The starting design was a 75-residue minibinder set against a DUF2799 domain-containing protein from Pectobacteriaceae.

Target sequence: MKYSYVLAVILLMTACQSNVPSLPAKSESGFWYETGYQDAISGVVVKDDSTLQEWFGNPQIERETYLRGYQAGQSAFCRAGNMEEWGKAGKNFPASCDGVESAETLRTRWQQNLP

Starting design: DLSDEEIEQILYLEVKKELPDASVEYYAAFFDKKRGRYVTLGFWFDANTGKKYLASAYMFEENGEIKIELEIKEL

A model of the two together, with the target as the first chain:
Amino acid sequence: MKYSYVLAVILLMTACQSNVPSLPAKSESGFWYETGYQDAISGVVVKDDSTLQEWFGNPQIERETYLRGYQAGQSAFCRAGNMEEWGKAGKNFPASCDGVESAETLRTRWQQNLP
Amino acid sequence: DLSDEEIEQILYLEVKKELPDASVEYYAAFFDKKRGRYVTLGFWFDANTGKKYLASAYMFEENGEIKIELEIKEL
Repeated sequence: MKYSYVLAVILLMTACQSNVPSLPAKSESGFWYETGYQDAISGVVVKDDSTLQEWFGNPQIERETYLRGYQAGQSAFCRAGNMEEWGKAGKNFPASCDGVESAETLRTRWQQNLP
Repeated sequence: DLSDEEIEQILYLEVKKELPDASVEYYAAFFDKKRGRYVTLGFWFDANTGKKYLASAYMFEENGEIKIELEIKEL
């Protein structure tokens, strides 16, 4: 009995039977912006080029776009309410907020809420 | 004989199977020459739970066969 048809047919059938909604338009710049934004709101220090390049193996990263997203994430995240929540959770002061203009005020708010 | 668009669609469907209640908001797709694989990277959002995910999907050839791998991380 021959089962070799199964491998070839399975590969072809996955390509031919799609009835899915259209993919959203690709947004590589949106992807790099969101990567930076998520790093900042996670409290992570900004990533260097070599770390970002690891994701692609041969990278044309959009570093300026990454940095714009990171700055936007800092603006959204480095706020008194979020510092209170981080403090109450017993987390370290987020590294992403060390460089913002209000850092000293935010550090005080965070410290006041440590358990 | 799959086009880049067909590969992206297959990888989108594989991620959607794992995240059926989420939608992709932003994604990039490319061929990773260093690792010899097609890649999609996407930010997914589930409006019901408010959770966000980074989903990576890979397609590559191994021993003449097409293989697909997924990595999904909740943010």

The binder's first strand ran along the target from the loop residue Pro24 into a helix carrying Phe31 and Glu34. Its second and third strands reached that helix and target Trp55 and Phe56, while its first helix lay against target Val20, Leu23 and Lys26. All structures and binding outcomes here were computed rather than measured. Each mutant was made from, and compared with, the best binder up to that point, called the working design.

## Tyr27→Asp

Binder Tyr27, on the first strand, rested against target Pro24 and Lys26, hydrogen-bonded to the Pro24 backbone and paired main chains with Ser27. The Asp mutant was predicted to perform worse than the starting design and was dropped. It could not be placed reliably, perhaps because a short, charged side chain cannot cover the loop as a ring does.

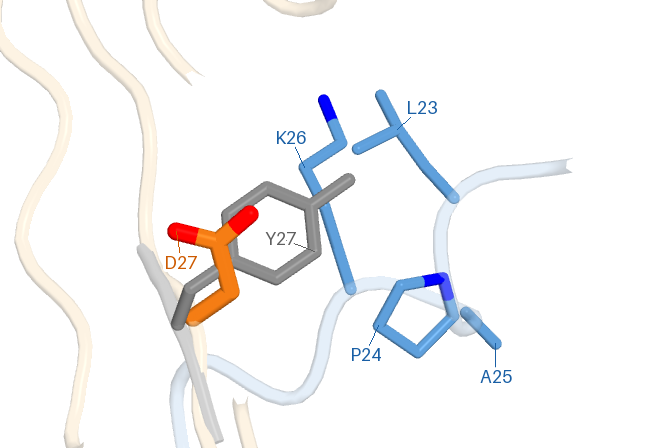
Tyr27→Asp laid onto the earlier pose, with the old side chain gray, the new one orange and target Leu23 to Lys26 blue. Here and below, any dashes link polar atoms that lie close in one sampled model; only those that persist from model to model count as bonds in the text.

## Tyr27→Trp

The same tyrosine, lying on target Pro24 and Lys26, was changed to tryptophan. The predicted effect on binding was strongly favorable, and this became the working design.

Trp27 kept the hydrogen bonds to target Pro24 and Ser27, added another from its backbone to Ser27, and packed against Leu23, Ala25 and Lys26. The pose shifted: binder Leu54 left target Trp55, while binder Glu69, Leu70 and Ile72 met the target's N-terminus. The broader ring probably fitted the loop better, though the distant contacts may have contributed.

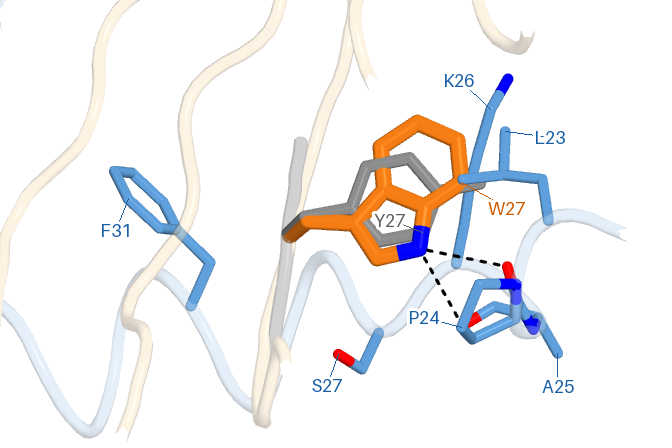
Tyr27→Trp beside target Leu23 to Ser27 and Phe31.

## Phe43→Lys

On the second strand, binder Phe43 packed against Phe31, Glu34 and Thr35 of the target helix. Lysine here badly hurt predicted binding, so phenylalanine stayed. No dependable pose emerged. Losing a flat, nonpolar partner for target Phe31 probably cost more than a positive charge near Glu34 could repay.

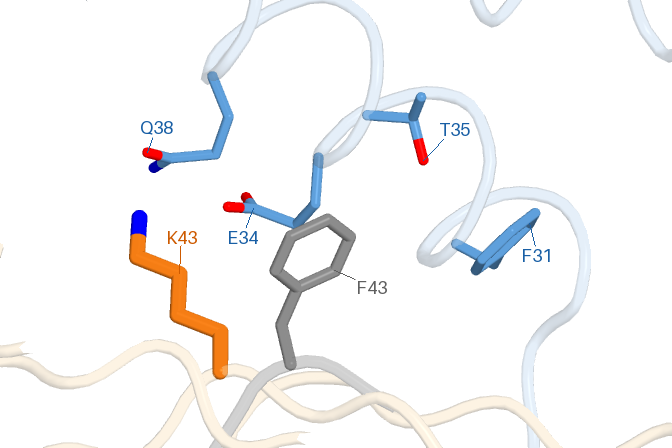
Phe43→Lys with target Phe31, Glu34, Thr35 and Gln38.

## Ala28→Ile

Binder Ala28, on the first strand, touched target Glu28 and Phe31. In the prediction, the Ile mutant performed far better than the working design and replaced it.

Ile28 kept both contacts and also reached target Trp32. Elsewhere, binder Lys52 gained a salt bridge to target Glu34, and binder Trp27 lost its extra hydrogen bond to target Ser27. Isoleucine suits strands, and it probably filled space beside the aromatic rings that alanine had left empty.

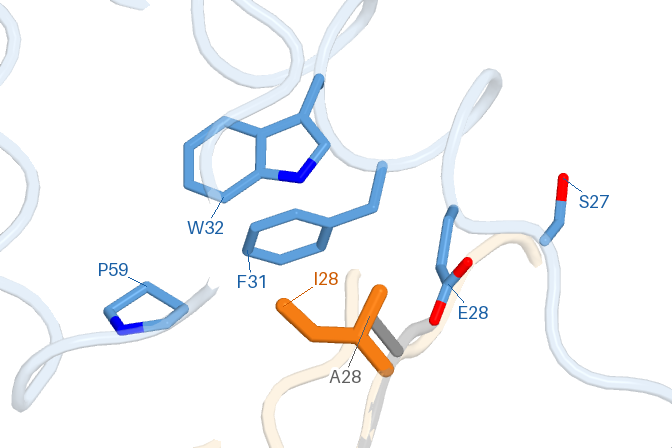
Ala28→Ile among target Ser27, Glu28, Phe31, Trp32 and Pro59.

## Tyr26→Gln and Leu70→Glu

Binder Tyr26, on the first strand, lay across target Ser27, Gly30, Phe31 and Glu34. Leu70, on the fourth, packed against target Tyr3 and paired backbones with it. The computed effect of the two mutations was neutral, and neither was kept.

Gln26 still touched target Gly30 and Phe31, whereas Glu70 had no lasting partner. The lost contacts appeared dispensable, although neither mutation was tested alone.

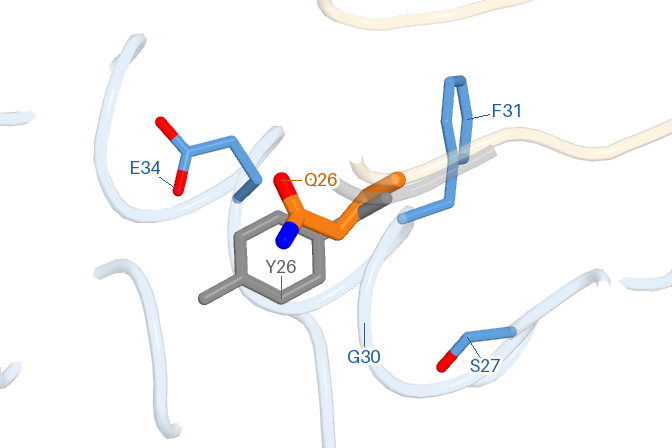
Tyr26→Gln with target Ser27, Gly30, Phe31 and Glu34.

## Leu75→Tyr

The binder's C-terminal residue, Leu75, leaned on target Gln38. Tyrosine in its place hurt modelled binding and was set aside. Tyr75 still touched Gln38, but the salt bridge from binder Lys52 to target Glu34 disappeared, suggesting that the larger ring disturbed that pairing.

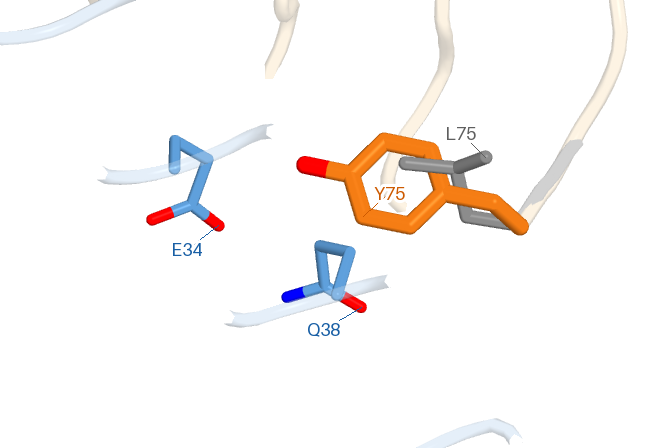
Leu75→Tyr near target Glu34 and Gln38.

## Ile68→Glu

Binder Ile68, on the fourth strand, shared a backbone hydrogen bond with target Tyr5 and packed against Tyr5 and Leu7. The Glu mutant was predicted to fare far worse than the working design and was discarded. Its placement was uncertain. A carboxylate would probably sit poorly against these hydrophobic neighbors, and glutamate is also less inclined to form a strand.

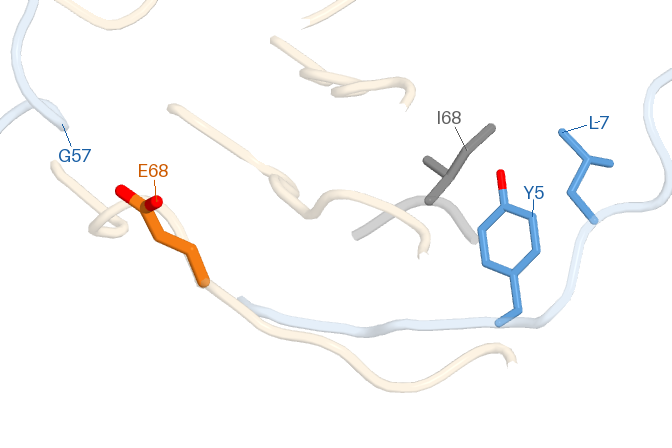
Ile68→Glu laid onto the earlier pose, with target Tyr5, Leu7 and Gly57.

## Gln9→Glu

Gln9, in the binder's first helix, only grazed target Val20, Pro21 and Leu23. Glutamate had essentially no effect on predicted binding, and the working design stood. Glu9 brushed Leu23 alone, and binder Tyr26 lost contact with target Ser27. The position was probably exposed enough for the new charge to remain in water.

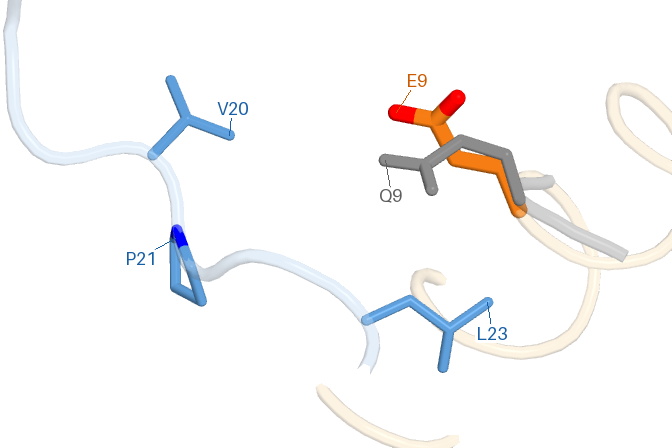
Gln9→Glu with target Val20, Pro21 and Leu23.

## Phe30→Asn and Leu41→Asn

Binder Phe30, on the first strand, covered the target loop of Gly57, Asn58 and Pro59. Leu41, on the second, touched target Phe31 and Phe56. Changing both to asparagine helped predicted binding, and the pair entered the working design.

Asn30 hydrogen-bonded to the backbone of target Gly57 and touched Pro59. Asn41 kept leucine's contacts and added a hydrogen bond to the Phe56 backbone. Binder Ile28 also reached target Pro59, while at target Ser27, binder Trp27 regained its extra bond and Tyr26 lost contact. The small amides plausibly satisfied backbone groups that nonpolar side chains could not, but neither mutation can be credited alone.

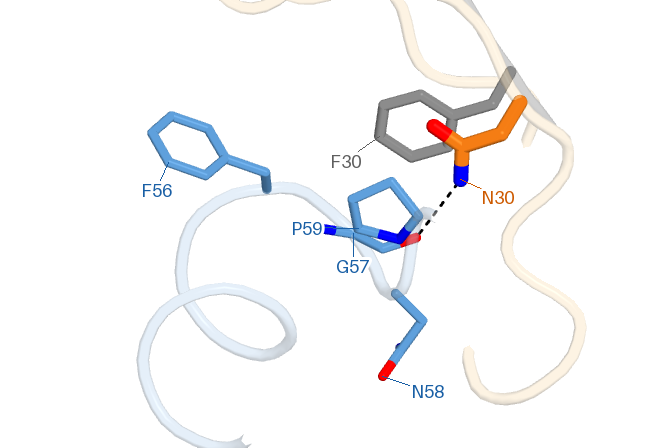
Phe30→Asn beside target Phe56, Gly57, Asn58 and Pro59.

## Met59→Tyr

Binder Met59, on the third strand, had no persistent contact with the target. The Tyr mutant was computed to perform on par with the working design and was not adopted. Tyrosine found no partner either, as expected of a position outside the interface.

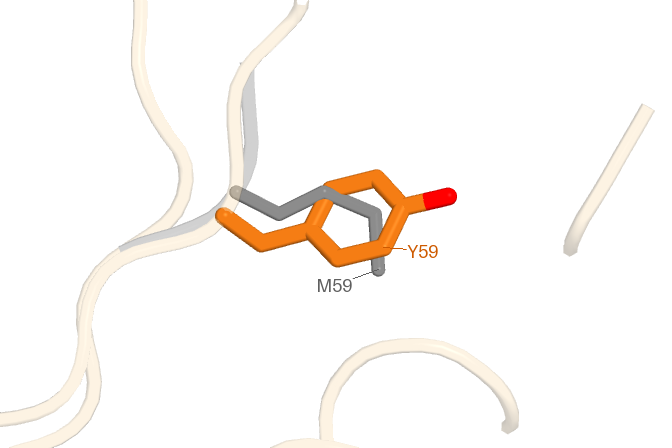
Met59→Tyr, with no target residue near enough to show.

## Asn30→His

Binder Asn30 hydrogen-bonded to the backbone of target Gly57 and rested on Pro59. The modelled effect of histidine was negligible, so asparagine remained. His30 kept both interactions and touched target Asn58, while binder Ile28 lost target Pro59. Either polar side chain seemed able to supply the bond to Gly57.

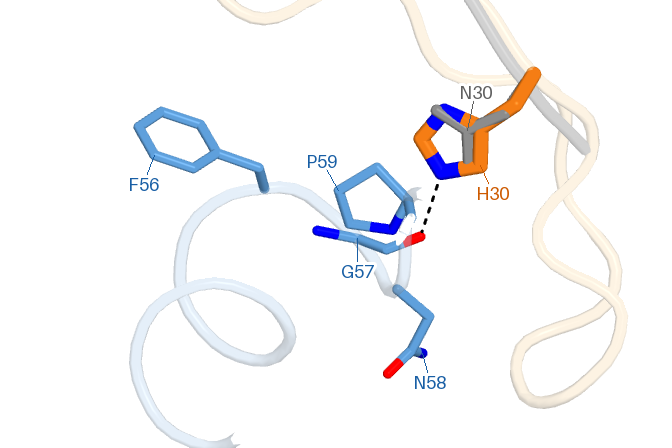
Asn30→His with target Phe56 to Pro59, the old binder laid onto the new pose.

## Asn30→Trp

The same asparagine, partnered with target Gly57 and Pro59, was next replaced by tryptophan. This sharply reduced predicted binding and was not carried forward. There was no trustworthy pose to inspect. Since phenylalanine, asparagine and histidine had all been accommodated, the fused rings may simply have been too large for this site.

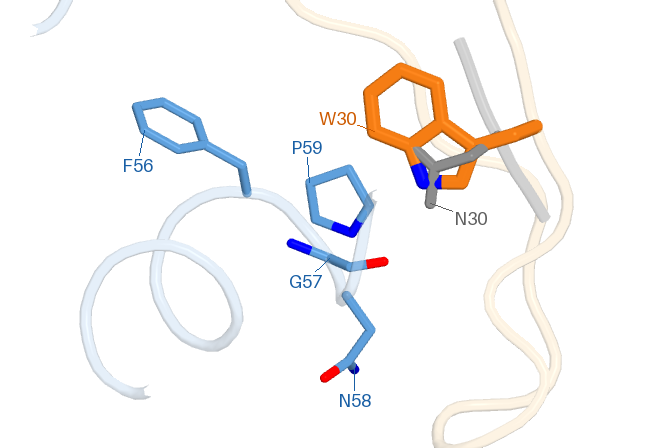
Asn30→Trp laid onto the earlier pose, with target Phe56 to Pro59.

## Gln9→Leu

In the working design, binder Gln9 now only skimmed target Leu23. The Leu mutant was predicted to bind about as well, and glutamine was retained. Leu9 did pack against Leu23, but with glutamate also making little difference, this edge of the interface appeared indifferent to the side chains tried.

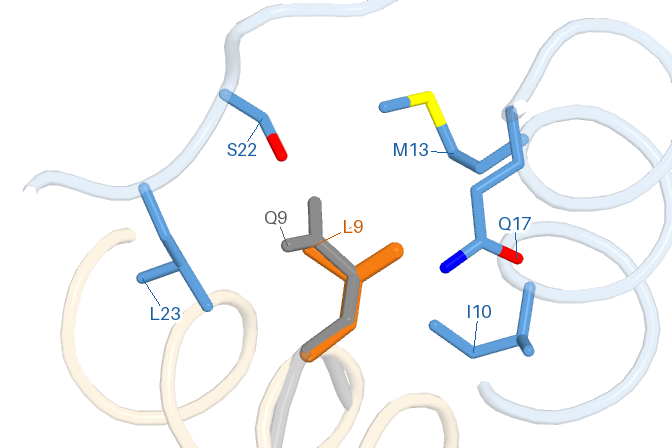
Gln9→Leu with target Ile10, Met13, Gln17, Ser22 and Leu23, the old binder laid onto the new pose.

## Glu25→Tyr and Arg35→Leu

Binder Glu25, on the first strand, made glancing contact with target Ser27, and Arg35, in a binder loop, formed a salt bridge with target Glu54. Together the mutations were strongly unfavorable for computed binding, and both were dropped.

The mutant could not be positioned with confidence. Leucine cannot form the salt bridge, which offers a likely explanation, but the bulky tyrosine could also have been responsible.

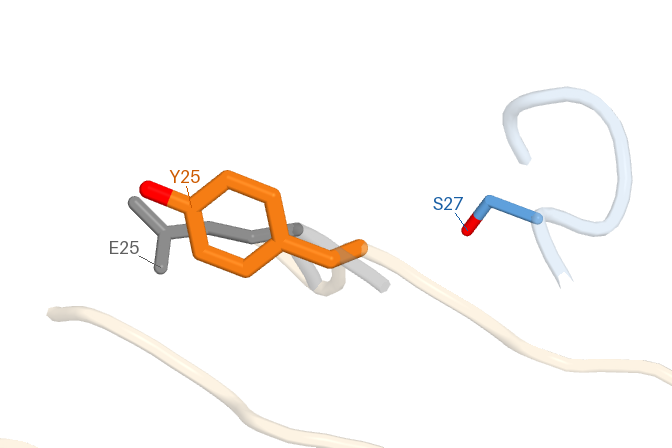
Glu25→Tyr laid onto the earlier pose, beside target Ser27.

## Tyr12→Ser

Tyr12, in the binder's first helix, lay against target Ser22 and Leu23. Serine neither helped nor hurt predicted binding, leaving the working design unchanged. Ser12 still touched Leu23, binder Leu13 picked up target Val20, and binder Trp27 lost its packing and hydrogen bond with target Ala25. Either the ring contributed little or these changes offset one another.

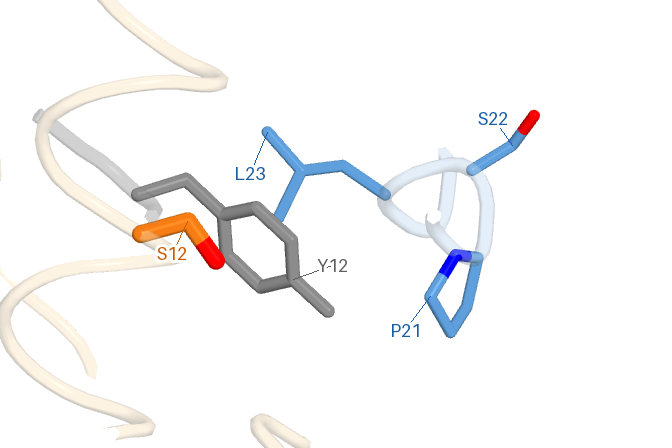
Tyr12→Ser with target Pro21, Ser22 and Leu23.

## Phe43→Lys in a later background

With Ile28, Asn30 and Asn41 now in the binder, Phe43 touched target Phe31, Glu34, Thr35 and Gln38. The Lys mutant was predicted to perform worse than the working design and was rejected.

This time it held a pose, with Lys43 lying along target Phe31 and Thr35 and hydrogen-bonding to Thr35, but forming no salt bridge to Glu34. Binder Tyr12 and Leu54 gained target Pro21 and Trp55, respectively. The surrounding interface may have softened the loss, yet both backgrounds favored the aromatic ring.

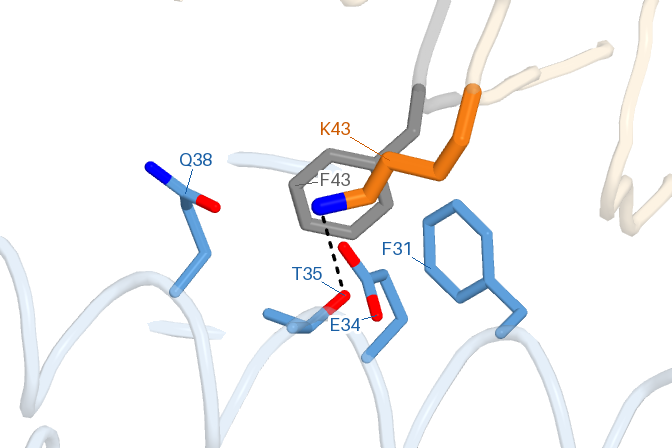
Phe43→Lys beside target Phe31, Glu34, Thr35 and Gln38.

## Lys52→Asn

Binder Lys52, on the third strand, formed a salt bridge with target Glu34. Asparagine greatly weakened predicted binding, so lysine stayed.

Asn52 made no stable target contact and the pose shifted. Binder Tyr26 left target Gly30, Phe31 and Glu34 for Ala25 and Ser27, and binder Trp27 paired backbones with Ala25. The long, positive side chain had probably helped hold the sheet against the target helix.

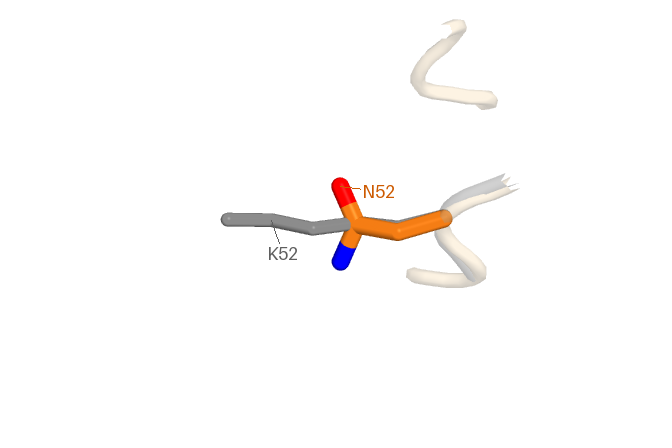
Lys52→Asn, the old binder laid onto the new pose, with no target residue near enough to show.

## The overall best

The best design carried Tyr27→Trp, Ala28→Ile, Phe30→Asn and Leu41→Asn. It was predicted to bind far better than the start, with a confidently modelled interface.

Final design: DLSDEEIEQILYLEVKKELPDASVEYWIANFDKKRGRYVTNGFWFDANTGKKYLASAYMFEENGEIKIELEIKEL

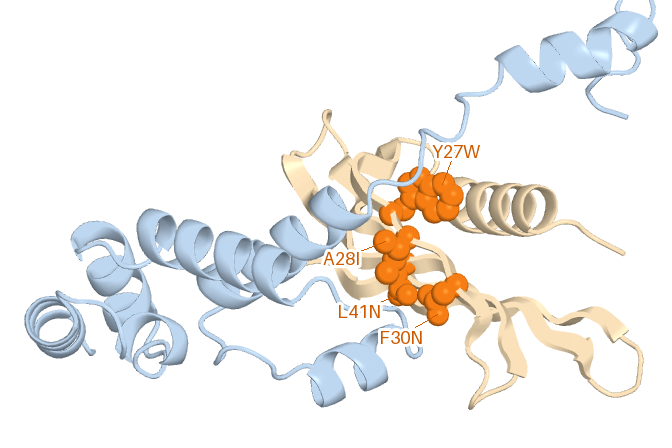
The final complex, with the target pale blue, the binder pale orange and side chains that differ from the start as orange spheres.

## What the target wants

The predictions favored a binder sheet with a hydrophobic center: tryptophan at 27 on the target's Leu23 to Lys26 loop, isoleucine at 28 against target Phe31 and Trp32, and phenylalanine at 43 on the same helix. Beside these, they favored asparagines at 30 and 41, tested as a pair, bonding to the backbone of target Gly57 and Phe56. Histidine served about equally at 30. Further out, they preferred Lys52 opposite target Glu34, isoleucine over glutamate at 68 and, less certainly, Arg35 opposite target Glu54.

They disfavored aspartate at binder position 27, lysine at 43, tryptophan at 30, tyrosine at 75 and a short neutral side chain at 52. Binder positions 9, 12 and 59, and 26 and 70 changed together, tolerated the substitutions tried and looked the safest places to vary.